An aspartate in a glycine-rich loop, with a leucine right beside it, marked the site on the tRNA threonylcarbamoyladenosine biosynthesis protein TsaE, from Alphaproteobacteria, against which an antibody Fv was designed. All structures were computed, and whether a swap helped or hurt binding was a prediction that no experiment checked.

Target sequence: MDLKKNFQSKSAVNLFLKDFVNYIKAGHCIFLFGDLGVGKTYFSQQIIKSFTSEEFVSSPTYNIVNTYKYNDDVDILHCDLYRLNSYDEVLELGILDNLNKKILLVEWPNFLEKIIKDPIIFKINFGKTNYERDVIINLPKNFTMIEK

Starting antibody: VH: EVQLQESGPSLVKPSQTLSLTCSVTGDSVTDRVWSWIRKFPGNKLEYMGYIDEEGRTGYHPSLKSRISITRDTSKNQYYLQLNSVTTEDTATYYCARQPLDYWGQGTSVTVSS VL: DIVLTQSPATLSVTPGDSVSLSCRASQSVYNQLHWYQQKSHESPRLLIKYITTSMSGIPSRFSGSGSGTDFTLSINSVETEDFGMYFCQQSMQPIPTFGGGTKLEIK

Predicted complex (target, then binder):
């Protein structure tokens, strides 16, 4: 199932993501695709802010993985895999351990595409204008999203 | 309107450092991802690297050991430094904004003794 | 790195001909494939983004198609202003790659 959204502003993105996170659960993996500069990190940071009430969310580009606590049982891992050279380096990060207790947000997810089955996929494109974003969200088969 | 303009030397000797400036008008060097691309004789394009909104950089693997991209927010400029050049670095150098929809005019650089 | 292979390397045509330029990716690039035109002494110009989306001001004779690994830029009824180099570019990676280019020249 695909959601197709056109966002005219960051405020529109924020409103959507605040609602969307209500359907994300432990065990979900979110892959973010898109051109450099399109806003993958911005989407990830807003998702994390919606879960954790953090006022500041740093980019994982230099640390590769940033970890946030959602509750006593669940961590949110924000990963940027761009700088990795191999799948073995991904394994060494331990991000695939205990996936049922994690929510993964992965920018540049090419090393995980063969491993993670049925992820939530954000495809973020520049729209007609420089401020506009066209986003396609591919949802997993068992994803429960109720349009109310 | 967004405009980018490259400036710097047109001739550099082998083993020296090539230093180029991109001057940006109509946009902020801190609000976008800014790139350097070069076109070799024979019409091959190579993406050299970028500097992002937070000042983080990424470089082409073949250039990592000798490339540096920096910026000066007060001048609204960003820079390319390429160390230890050889004649194989002879190219036209472009600055560009992601998603590569705005390009500078390009500056021709020859590396020669 | 994702290698983009363009063919033919040179295409000689008469104005009014319709042509197709090929770009093949070494692995799937999804919809992250873009086309550029570069005329002599000019900078590259983005023609089409995301396979099929024409940029503002691009003549309707230019169109893109394809999916996954095989992509085509079509020019219906080539005009004299169209001669020059054409490049495809992928944005699946932070350091993107360009194809080797196709030169469109007058016969």
């Amino acid at each position: 199932m695909d959601l197709k959204k056109n966002f005219q502003s960051k405020s529109a993105v924020n409103l959507f993501l605040k609602d969307f996170v209500n359907y994300i659960k432990a065990g979900h993996c979110i892959f973010l695709f898109g051109d450099l500069g399109v806003g993958k990190t911005y989407f990830s940071q807003q998702i994390i802010k919606s879960f954790t009430s953090e006022e500041f969310v740093s980019s994982p580009t230099y640390n590769i993985v940033n970890t946030y606590k959602y509750n006593d049982d669940v961590d949110i891992l924000h990963c940027d895999l761009y700088r990795l050279n191999s799948y073995d380096e991904v394994l060494e990060l331990g991000i695939l351990d205990n996936l049922n207790k994690k929510i993964l947000l992965v920018e540049w997810p090419n090393f995980l595409e063969k491993i993670i089955k049925d992820p939530i996929i954000f495809k973020i494109n520049f729209g007609k204008t420089n401020y506009e974003r066209d986003v396609i969200i591919n949802l997993p088969k068992n994803f429960t999203m109720i349009e109310k | 309107e967004v405009q980018l303009q490259e400036s710097g030397p047109s001739l550099v000797k082998p083993s020296q450092t090539l230093s180029l400036t991109c001057s940006v008008t109509g946009d902020s060097v801190t609000d976008r991802v800014w790139s350097w691309i070069r076109k070799f004789p024979g019409n091959k394009l190579e993406y050299m690297g970028y500097i992002d909104e937070e000042g983080r950089t990424g470089y082409h693997p073949s250039l990592k050991s000798r490339i540096s991209i920096t910026r000066d927010t007060s001048k609204n400029q960003y820079y390319l430094q390429l160390n230890s050049v050889t004649t194989e670095d002879t190219a036209t150098y472009y600055c560009a904004r992601q998603p590569l929809d705005y390009w500078g005019q390009g500056t021709s650089v020859t590396v020669s003794s | 790195d994702i290698v983009l292979t363009q063919s033919p390397a040179t295409l000689s045509v008469t104005p009014g001909d319709s042509v197709s330029l090929s770009c093949r990716a070494s692995q799937s690039v999804y919809n992250q494939l873009h086309w550029y035109q570069q005329k002599s002494h000019e900078s590259p110009r983005l023609l089409i983004k995301y396979i099929t989306t024409s940029m503002s001001g691009i003549p309707s004779r230019f169109s893109g198609s394809g999916s996954g690994t095989d992509f085509t830029l079509s020019i219906n009824s080539v005009e004299t202003e169209d001669f020059g180099m054409y490049f495809c570019q992928q944005s699946m990676q932070p350091i993107p790659t360009f194809g080797g280019g196709t030169k469109l020249e007058i016969k």

Numbering runs sequentially along each chain and follows no antibody scheme. In the starting model, light-chain Tyr50 and Ser91 hydrogen-bonded to that aspartate, target Asp35, while heavy-chain Val33, Tyr50 and Gln98 gathered around target Leu36.

The first mutant, light-chain S91G in CDR-L3, was expected to enhance affinity. The serine had packed against target Asp35 as well as bonding to it, whereas glycine only grazed target Gly34, Asp35 and Trp108. However, light-chain His34 gained a hydrogen bond to Asp35, and light-chain Gln32 traded its bond to target Asn125 for contact with Gly34. Removing the side chain may have let the target loop settle against other partners. The swap was kept.

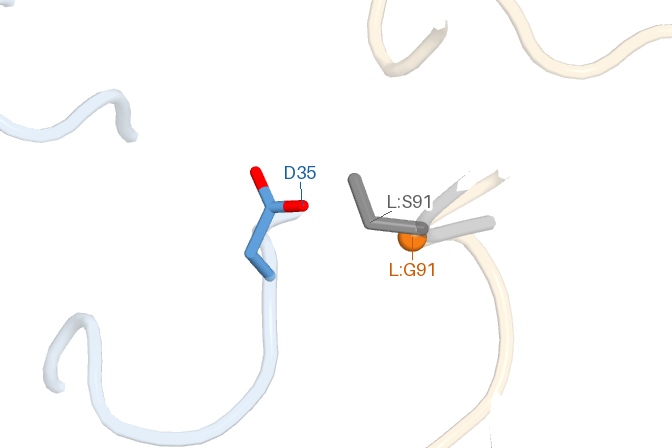
Light-chain S91G beside target Asp35, with the old side chain in gray, the new one in orange and the target in blue. Only one of the repeated predictions is pictured each time, with dashes for its possible hydrogen bonds; the description keeps to bonds found in a majority of the models.

For heavy-chain Q98R + light-chain P94W, the predicted effect was strongly negative. The glutamine, in CDR-H3, had rested on target Leu36, and the proline, in CDR-L3, on target Tyr82 and Trp108. The mutant could not be placed reliably on the target. Either larger side chain might have crowded the interface, but their effects could not be separated.

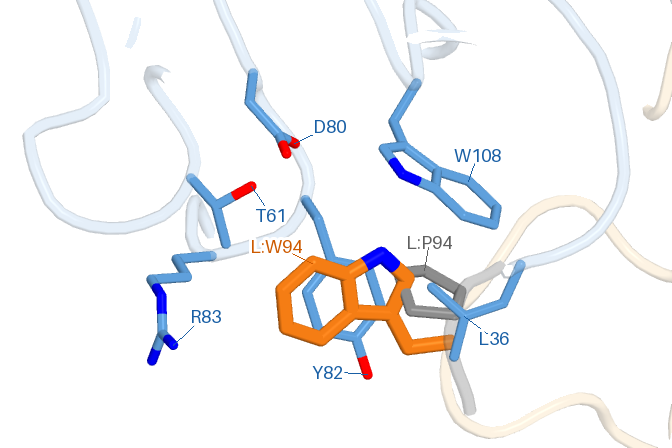
Light-chain P94W with target Asp80, Tyr82 and Trp108.

Light-chain Y50K, in CDR-L2, was expected to be a much weaker binder than the best design so far. The tyrosine had hydrogen-bonded to target Asp35 and the Phe126 backbone while lying against Asp35 and Asn125. With lysine, the binding geometry became uncertain. A positive charge near an aspartate looks attractive, but a flexible chain probably could not replace a ring that both packs and holds a hydroxyl in position.

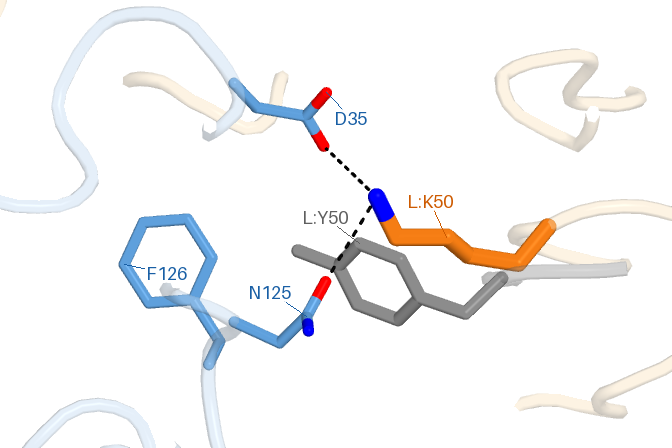
Light-chain Y50K with target Asp35, Asn125 and Phe126.

Light-chain Y30F, in CDR-L1, left predicted affinity about the same and was not kept. The tyrosine had touched target Phe33, Glu113 and Lys123 and hydrogen-bonded to Glu113. Phenylalanine made no consistent contact, and heavy-chain Arg32 lost its packing against target Asn130. These interactions apparently contributed little on balance.

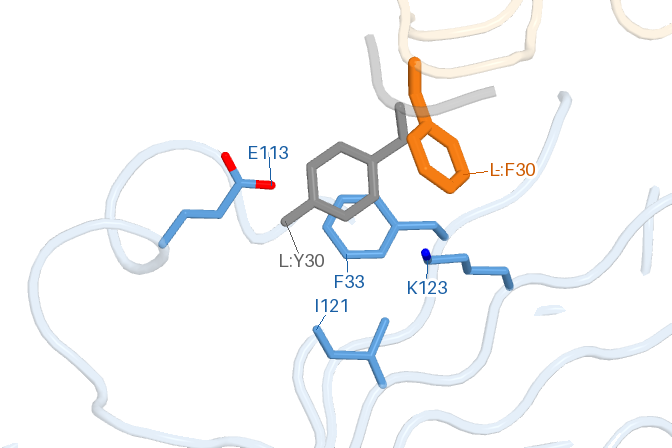
Light-chain Y30F with target Phe33, Glu113 and Lys123.

Heavy-chain Y50L, in CDR-H2, was expected to reduce affinity sharply. The tyrosine had lain against target Leu36, and no dependable complex emerged with leucine. Hydrophobic character alone seemed insufficient here, perhaps because a branched side chain lacks the reach and flat face of a ring.

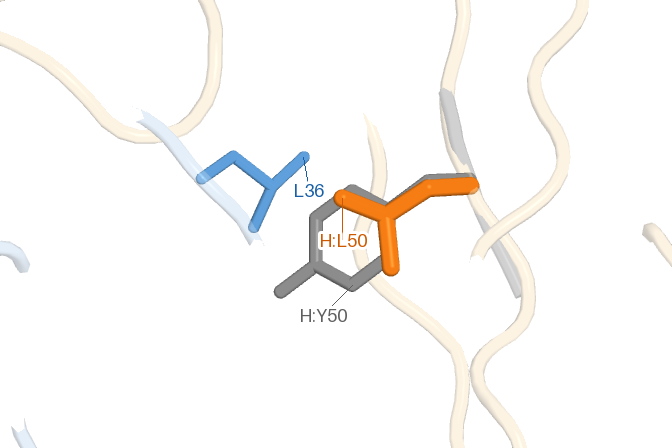
Heavy-chain Y50L, overlaid on the earlier design's pose, with target Leu36.

The predicted effect of light-chain P94R+I95L, in CDR-L3, was positive. Arginine preserved the proline's packing against target Tyr82 and Trp108 and added a salt bridge to target Asp80. Leucine settled against Tyr82, which isoleucine had only brushed. Arginine suits such a patch because it can lie along aromatic rings while its charged tip reaches an acid, although neither swap was tested alone. Both joined S91G in the best design so far.

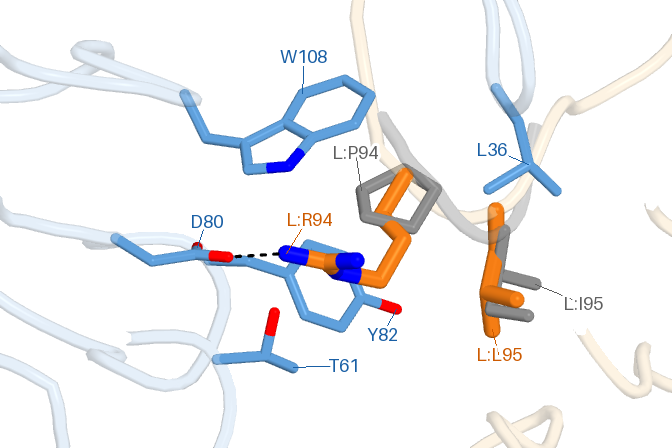
Light-chain P94R+I95L with target Asp80, Tyr82 and Trp108.

Light-chain Y50N+G91P+L95F was expected to give a far weaker binder. It replaced the tyrosine bonded to target Asp35 and Phe126, the glycine skimming the Asp35 loop, and the leucine on target Tyr82. The model was too uncertain to show new contacts. Losing the tyrosine ring or stiffening CDR-L3 with proline could each have contributed.

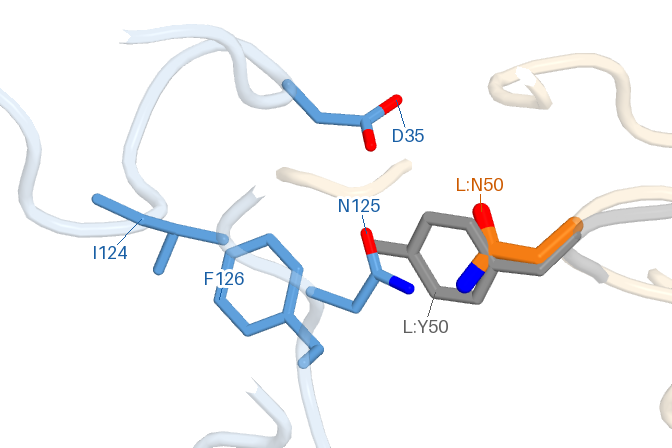
Light-chain Y50N, overlaid on the earlier design's pose, with target Asp35, Asn125 and Phe126.

Light-chain Y50W had a large negative predicted effect. The tyrosine's network with target Asp35, Asn125 and Phe126 gave way to no well-defined arrangement. Tryptophan is aromatic but bulkier and has no hydroxyl. Taken with the lysine and asparagine mutants, this suggested that the position needed tyrosine's particular combination of shape and hydrogen bonding.

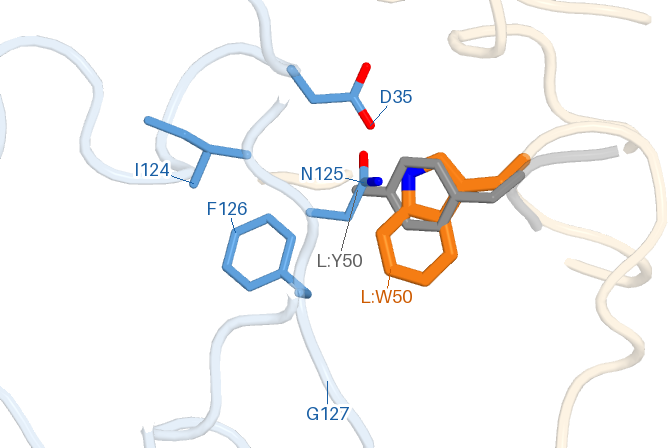
Light-chain Y50W with target Asp35, Asn125, Phe126 and Gly127.

Heavy-chain Y50I+Q98L + light-chain L95R was expected to reduce affinity greatly. Both heavy-chain residues had pressed on target Leu36, the glutamine also bonding to its backbone, and the light-chain leucine had met target Tyr82. How the mutant would sit was unresolved. Aliphatic replacements around Leu36 may have sacrificed shape and polar contact, though the arginine could also have been responsible.

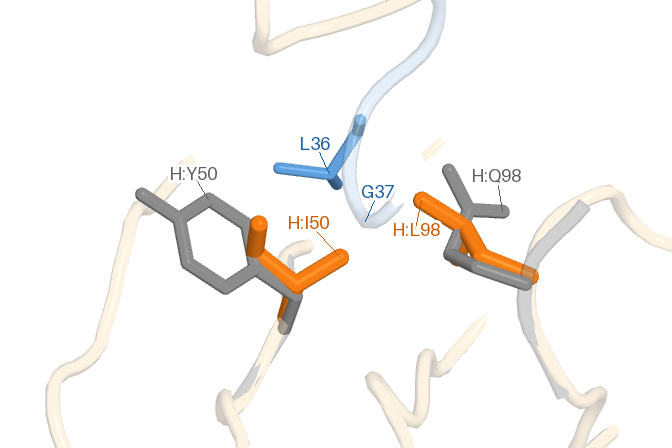
Heavy-chain Y50I+Q98L, overlaid on the earlier design's pose, with target Leu36 and Gly37.

With light-chain R94K+L95R, a much weaker binder was expected. The original pair had supplied the salt bridge to target Asp80 and packing on Tyr82 and Trp108, and the new pair yielded no trustworthy placement. Lysine retains the charge but lacks arginine's flat tip, while the other swap put a charge where a hydrophobic contact had been. Positive charge alone was apparently not enough for this patch.

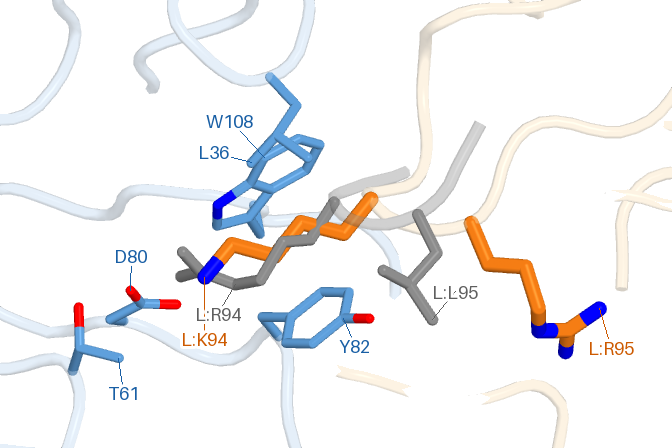
Light-chain R94K+L95R with target Asp80, Tyr82 and Trp108.

For light-chain L95F alone, the predicted effect was negative. Phenylalanine packed against target Tyr82 as leucine had, and a potentially repulsive approach between heavy-chain Lys64 and target Arg83 disappeared. These contacts did not explain the decline, and leucine stayed.

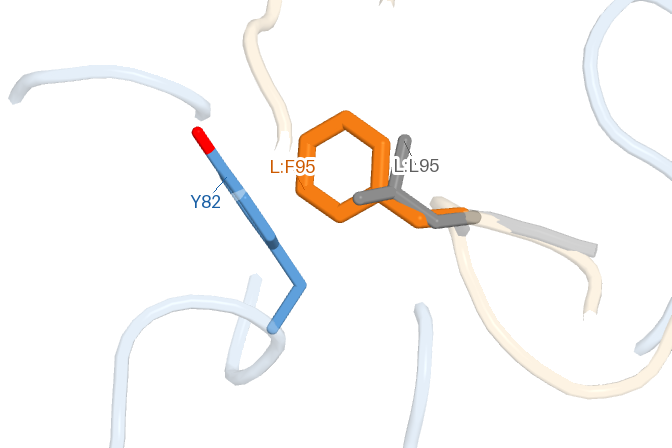
Light-chain L95F with target Tyr82.

Light-chain Y30F+N31S+Q32N, all in CDR-L1, was expected to enhance affinity. Light-chain Phe30 kept the packing on target Phe33 and Lys123 without the bond to Glu113, and light-chain Ser31, like the asparagine before it, only grazed target Asn125. Light-chain Asn32 hydrogen-bonded to target Asp35, whereas the longer glutamine had bonded to the Gly34 backbone. Elsewhere, heavy-chain Arg97 lost its bond to target Asn130. Since Y30F had been neutral in an earlier design, the added partner for Asp35 was a plausible cause, but it was never isolated. All three swaps were carried forward.

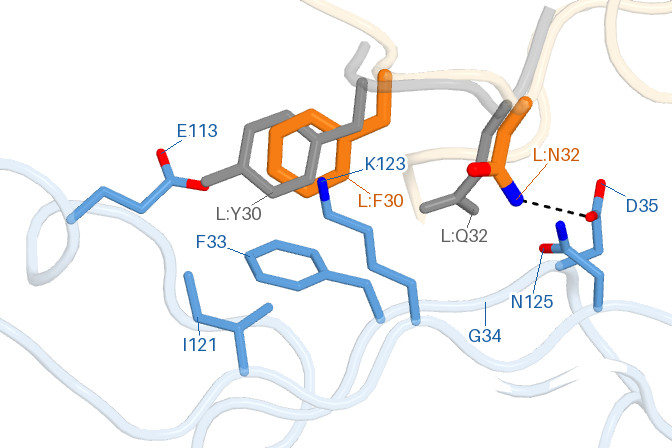
Light-chain Y30F+Q32N with target Phe33, Gly34, Asp35, Glu113 and Lys123.

Light-chain G91T was expected to reduce affinity substantially. Where glycine had scarcely met the target loop, threonine packed against Asp35 and hydrogen-bonded to it. Yet light-chain His34 lost its own bond to that aspartate, and light-chain Phe30 left target Phe33 and Lys123. This echoed the starting serine: a side chain here seemed to make its own contact at its neighbours' expense.

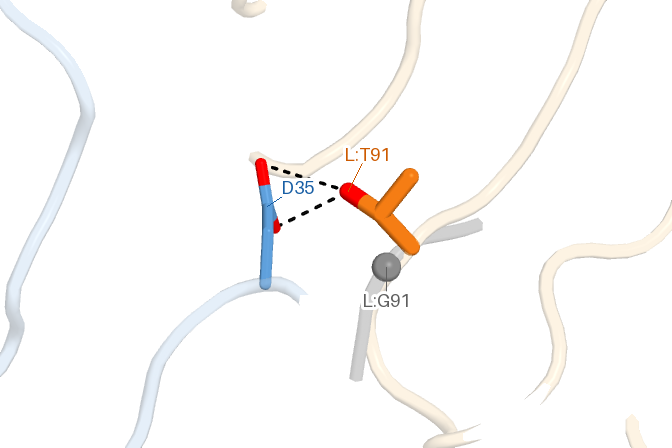
Light-chain G91T with target Asp35.

The mutant light-chain T53E+G91T+Q93S was expected to be a weaker binder than the best design so far. Light-chain Thr91 again bonded to target Asp35, with the same losses at light-chain His34 and Phe30. In CDR-L2, a threonine without lasting contact became a glutamate near the like-charged target Asp134. Light-chain Ser93 brushed only target Trp108, where glutamine had also brushed Tyr82, and heavy-chain Arg97 regained its bond to target Asn130. The decline was smaller than with G91T alone, but neither added swap could be credited separately.

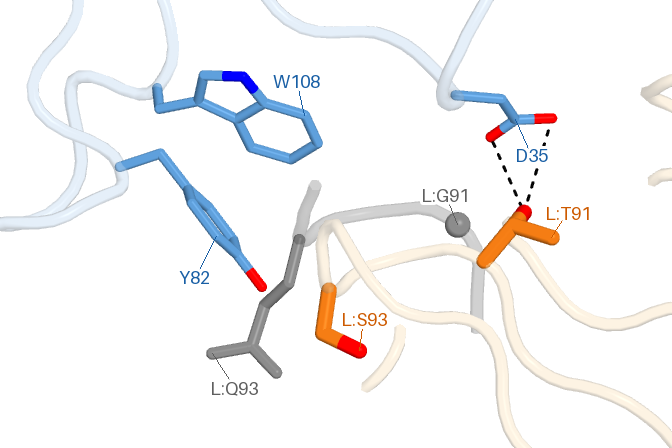
Light-chain G91T+Q93S with target Asp35, Tyr82 and Trp108.

Heavy-chain R56K+T57Q + light-chain P96L had a negative predicted effect. In CDR-H2, lysine kept the arginine's packing on target Tyr62 but lost its hydrogen bond to target Ser59, and glutamine lost the threonine's backbone hydrogen bond with Tyr62. Light-chain Leu96 stayed at the fringe of target Leu36, as proline had, while light-chain Phe30 lost its packing on target Phe33 and Lys123. A new bond from heavy-chain Glu54 to target Gln45 apparently did not compensate.

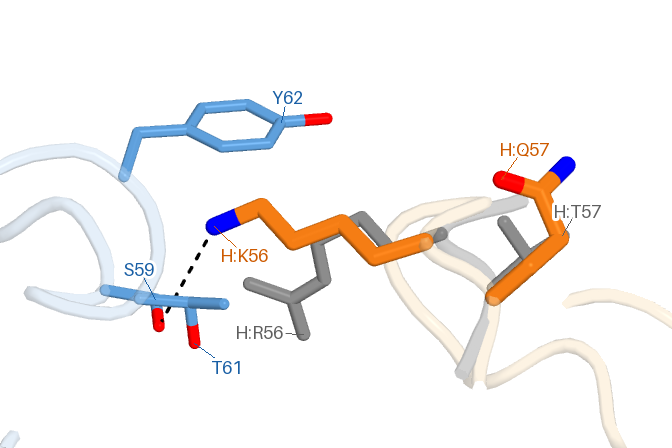
Heavy-chain R56K+T57Q with target Ser59, Thr61 and Tyr62.

For heavy-chain Q98H + light-chain Q93S, the predicted effect was roughly neutral. Histidine maintained the glutamine's packing on target Leu36 and bonded to its backbone, while serine, like its predecessor, only skimmed target Tyr82 and Trp108. Heavy-chain Pro99 gained contact with target Asn130. The swaps seemed tolerated, but they brought no clear advantage and were not kept.

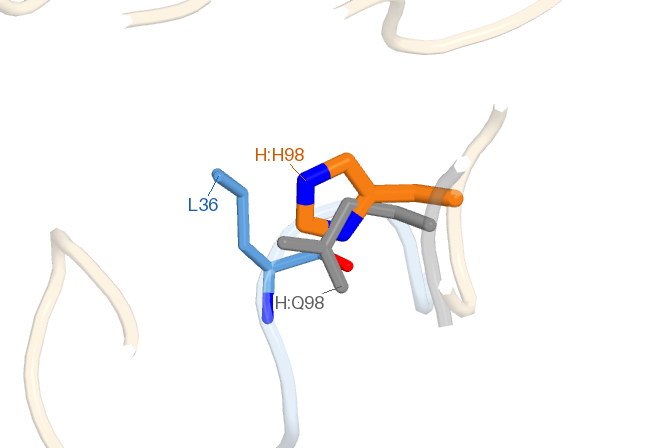
Heavy-chain Q98H with target Leu36.

The best design overall carried light-chain Y30F+N31S+Q32N+S91G+P94R+I95L with an unchanged heavy chain. It was expected to be a much stronger binder than the starting antibody, and its interface was modelled with moderate confidence.

Final antibody: VH: EVQLQESGPSLVKPSQTLSLTCSVTGDSVTDRVWSWIRKFPGNKLEYMGYIDEEGRTGYHPSLKSRISITRDTSKNQYYLQLNSVTTEDTATYYCARQPLDYWGQGTSVTVSS VL: DIVLTQSPATLSVTPGDSVSLSCRASQSVFSNLHWYQQKSHESPRLLIKYITTSMSGIPSRFSGSGSGTDFTLSINSVETEDFGMYFCQQGMQRLPTFGGGTKLEIK

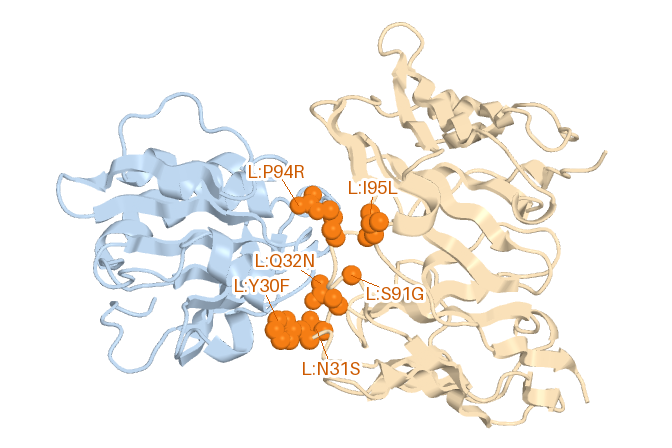
The whole final complex, with the target in pale blue, the antibody in pale orange and side chains that differ from the start as orange spheres.

The predictions favored a binder that surrounded target Asp35 with hydrogen bonds from light-chain Asn32, His34 and Tyr50, with glycine at light-chain position 91 apparently leaving room. Around target Leu36, they favored the ring of heavy-chain Tyr50 and a polar side chain able to pack, glutamine or histidine, at heavy-chain position 98. The patch formed by target Asp80, Tyr82 and Trp108 was best served by light-chain Arg94 and Leu95 together. Heavy-chain Arg56 and Thr57 appeared worth retaining against target Ser59 and Tyr62, while light-chain position 30 accepted tyrosine or phenylalanine.

The predictions argued against replacing Tyr50 in either chain, adding a side chain at light-chain position 91, or enlarging light-chain Leu95. Swaps that merely matched the target's charge or hydrophobicity offered no assurance, and a new hydrogen bond had to be weighed against the neighbouring contacts it displaced.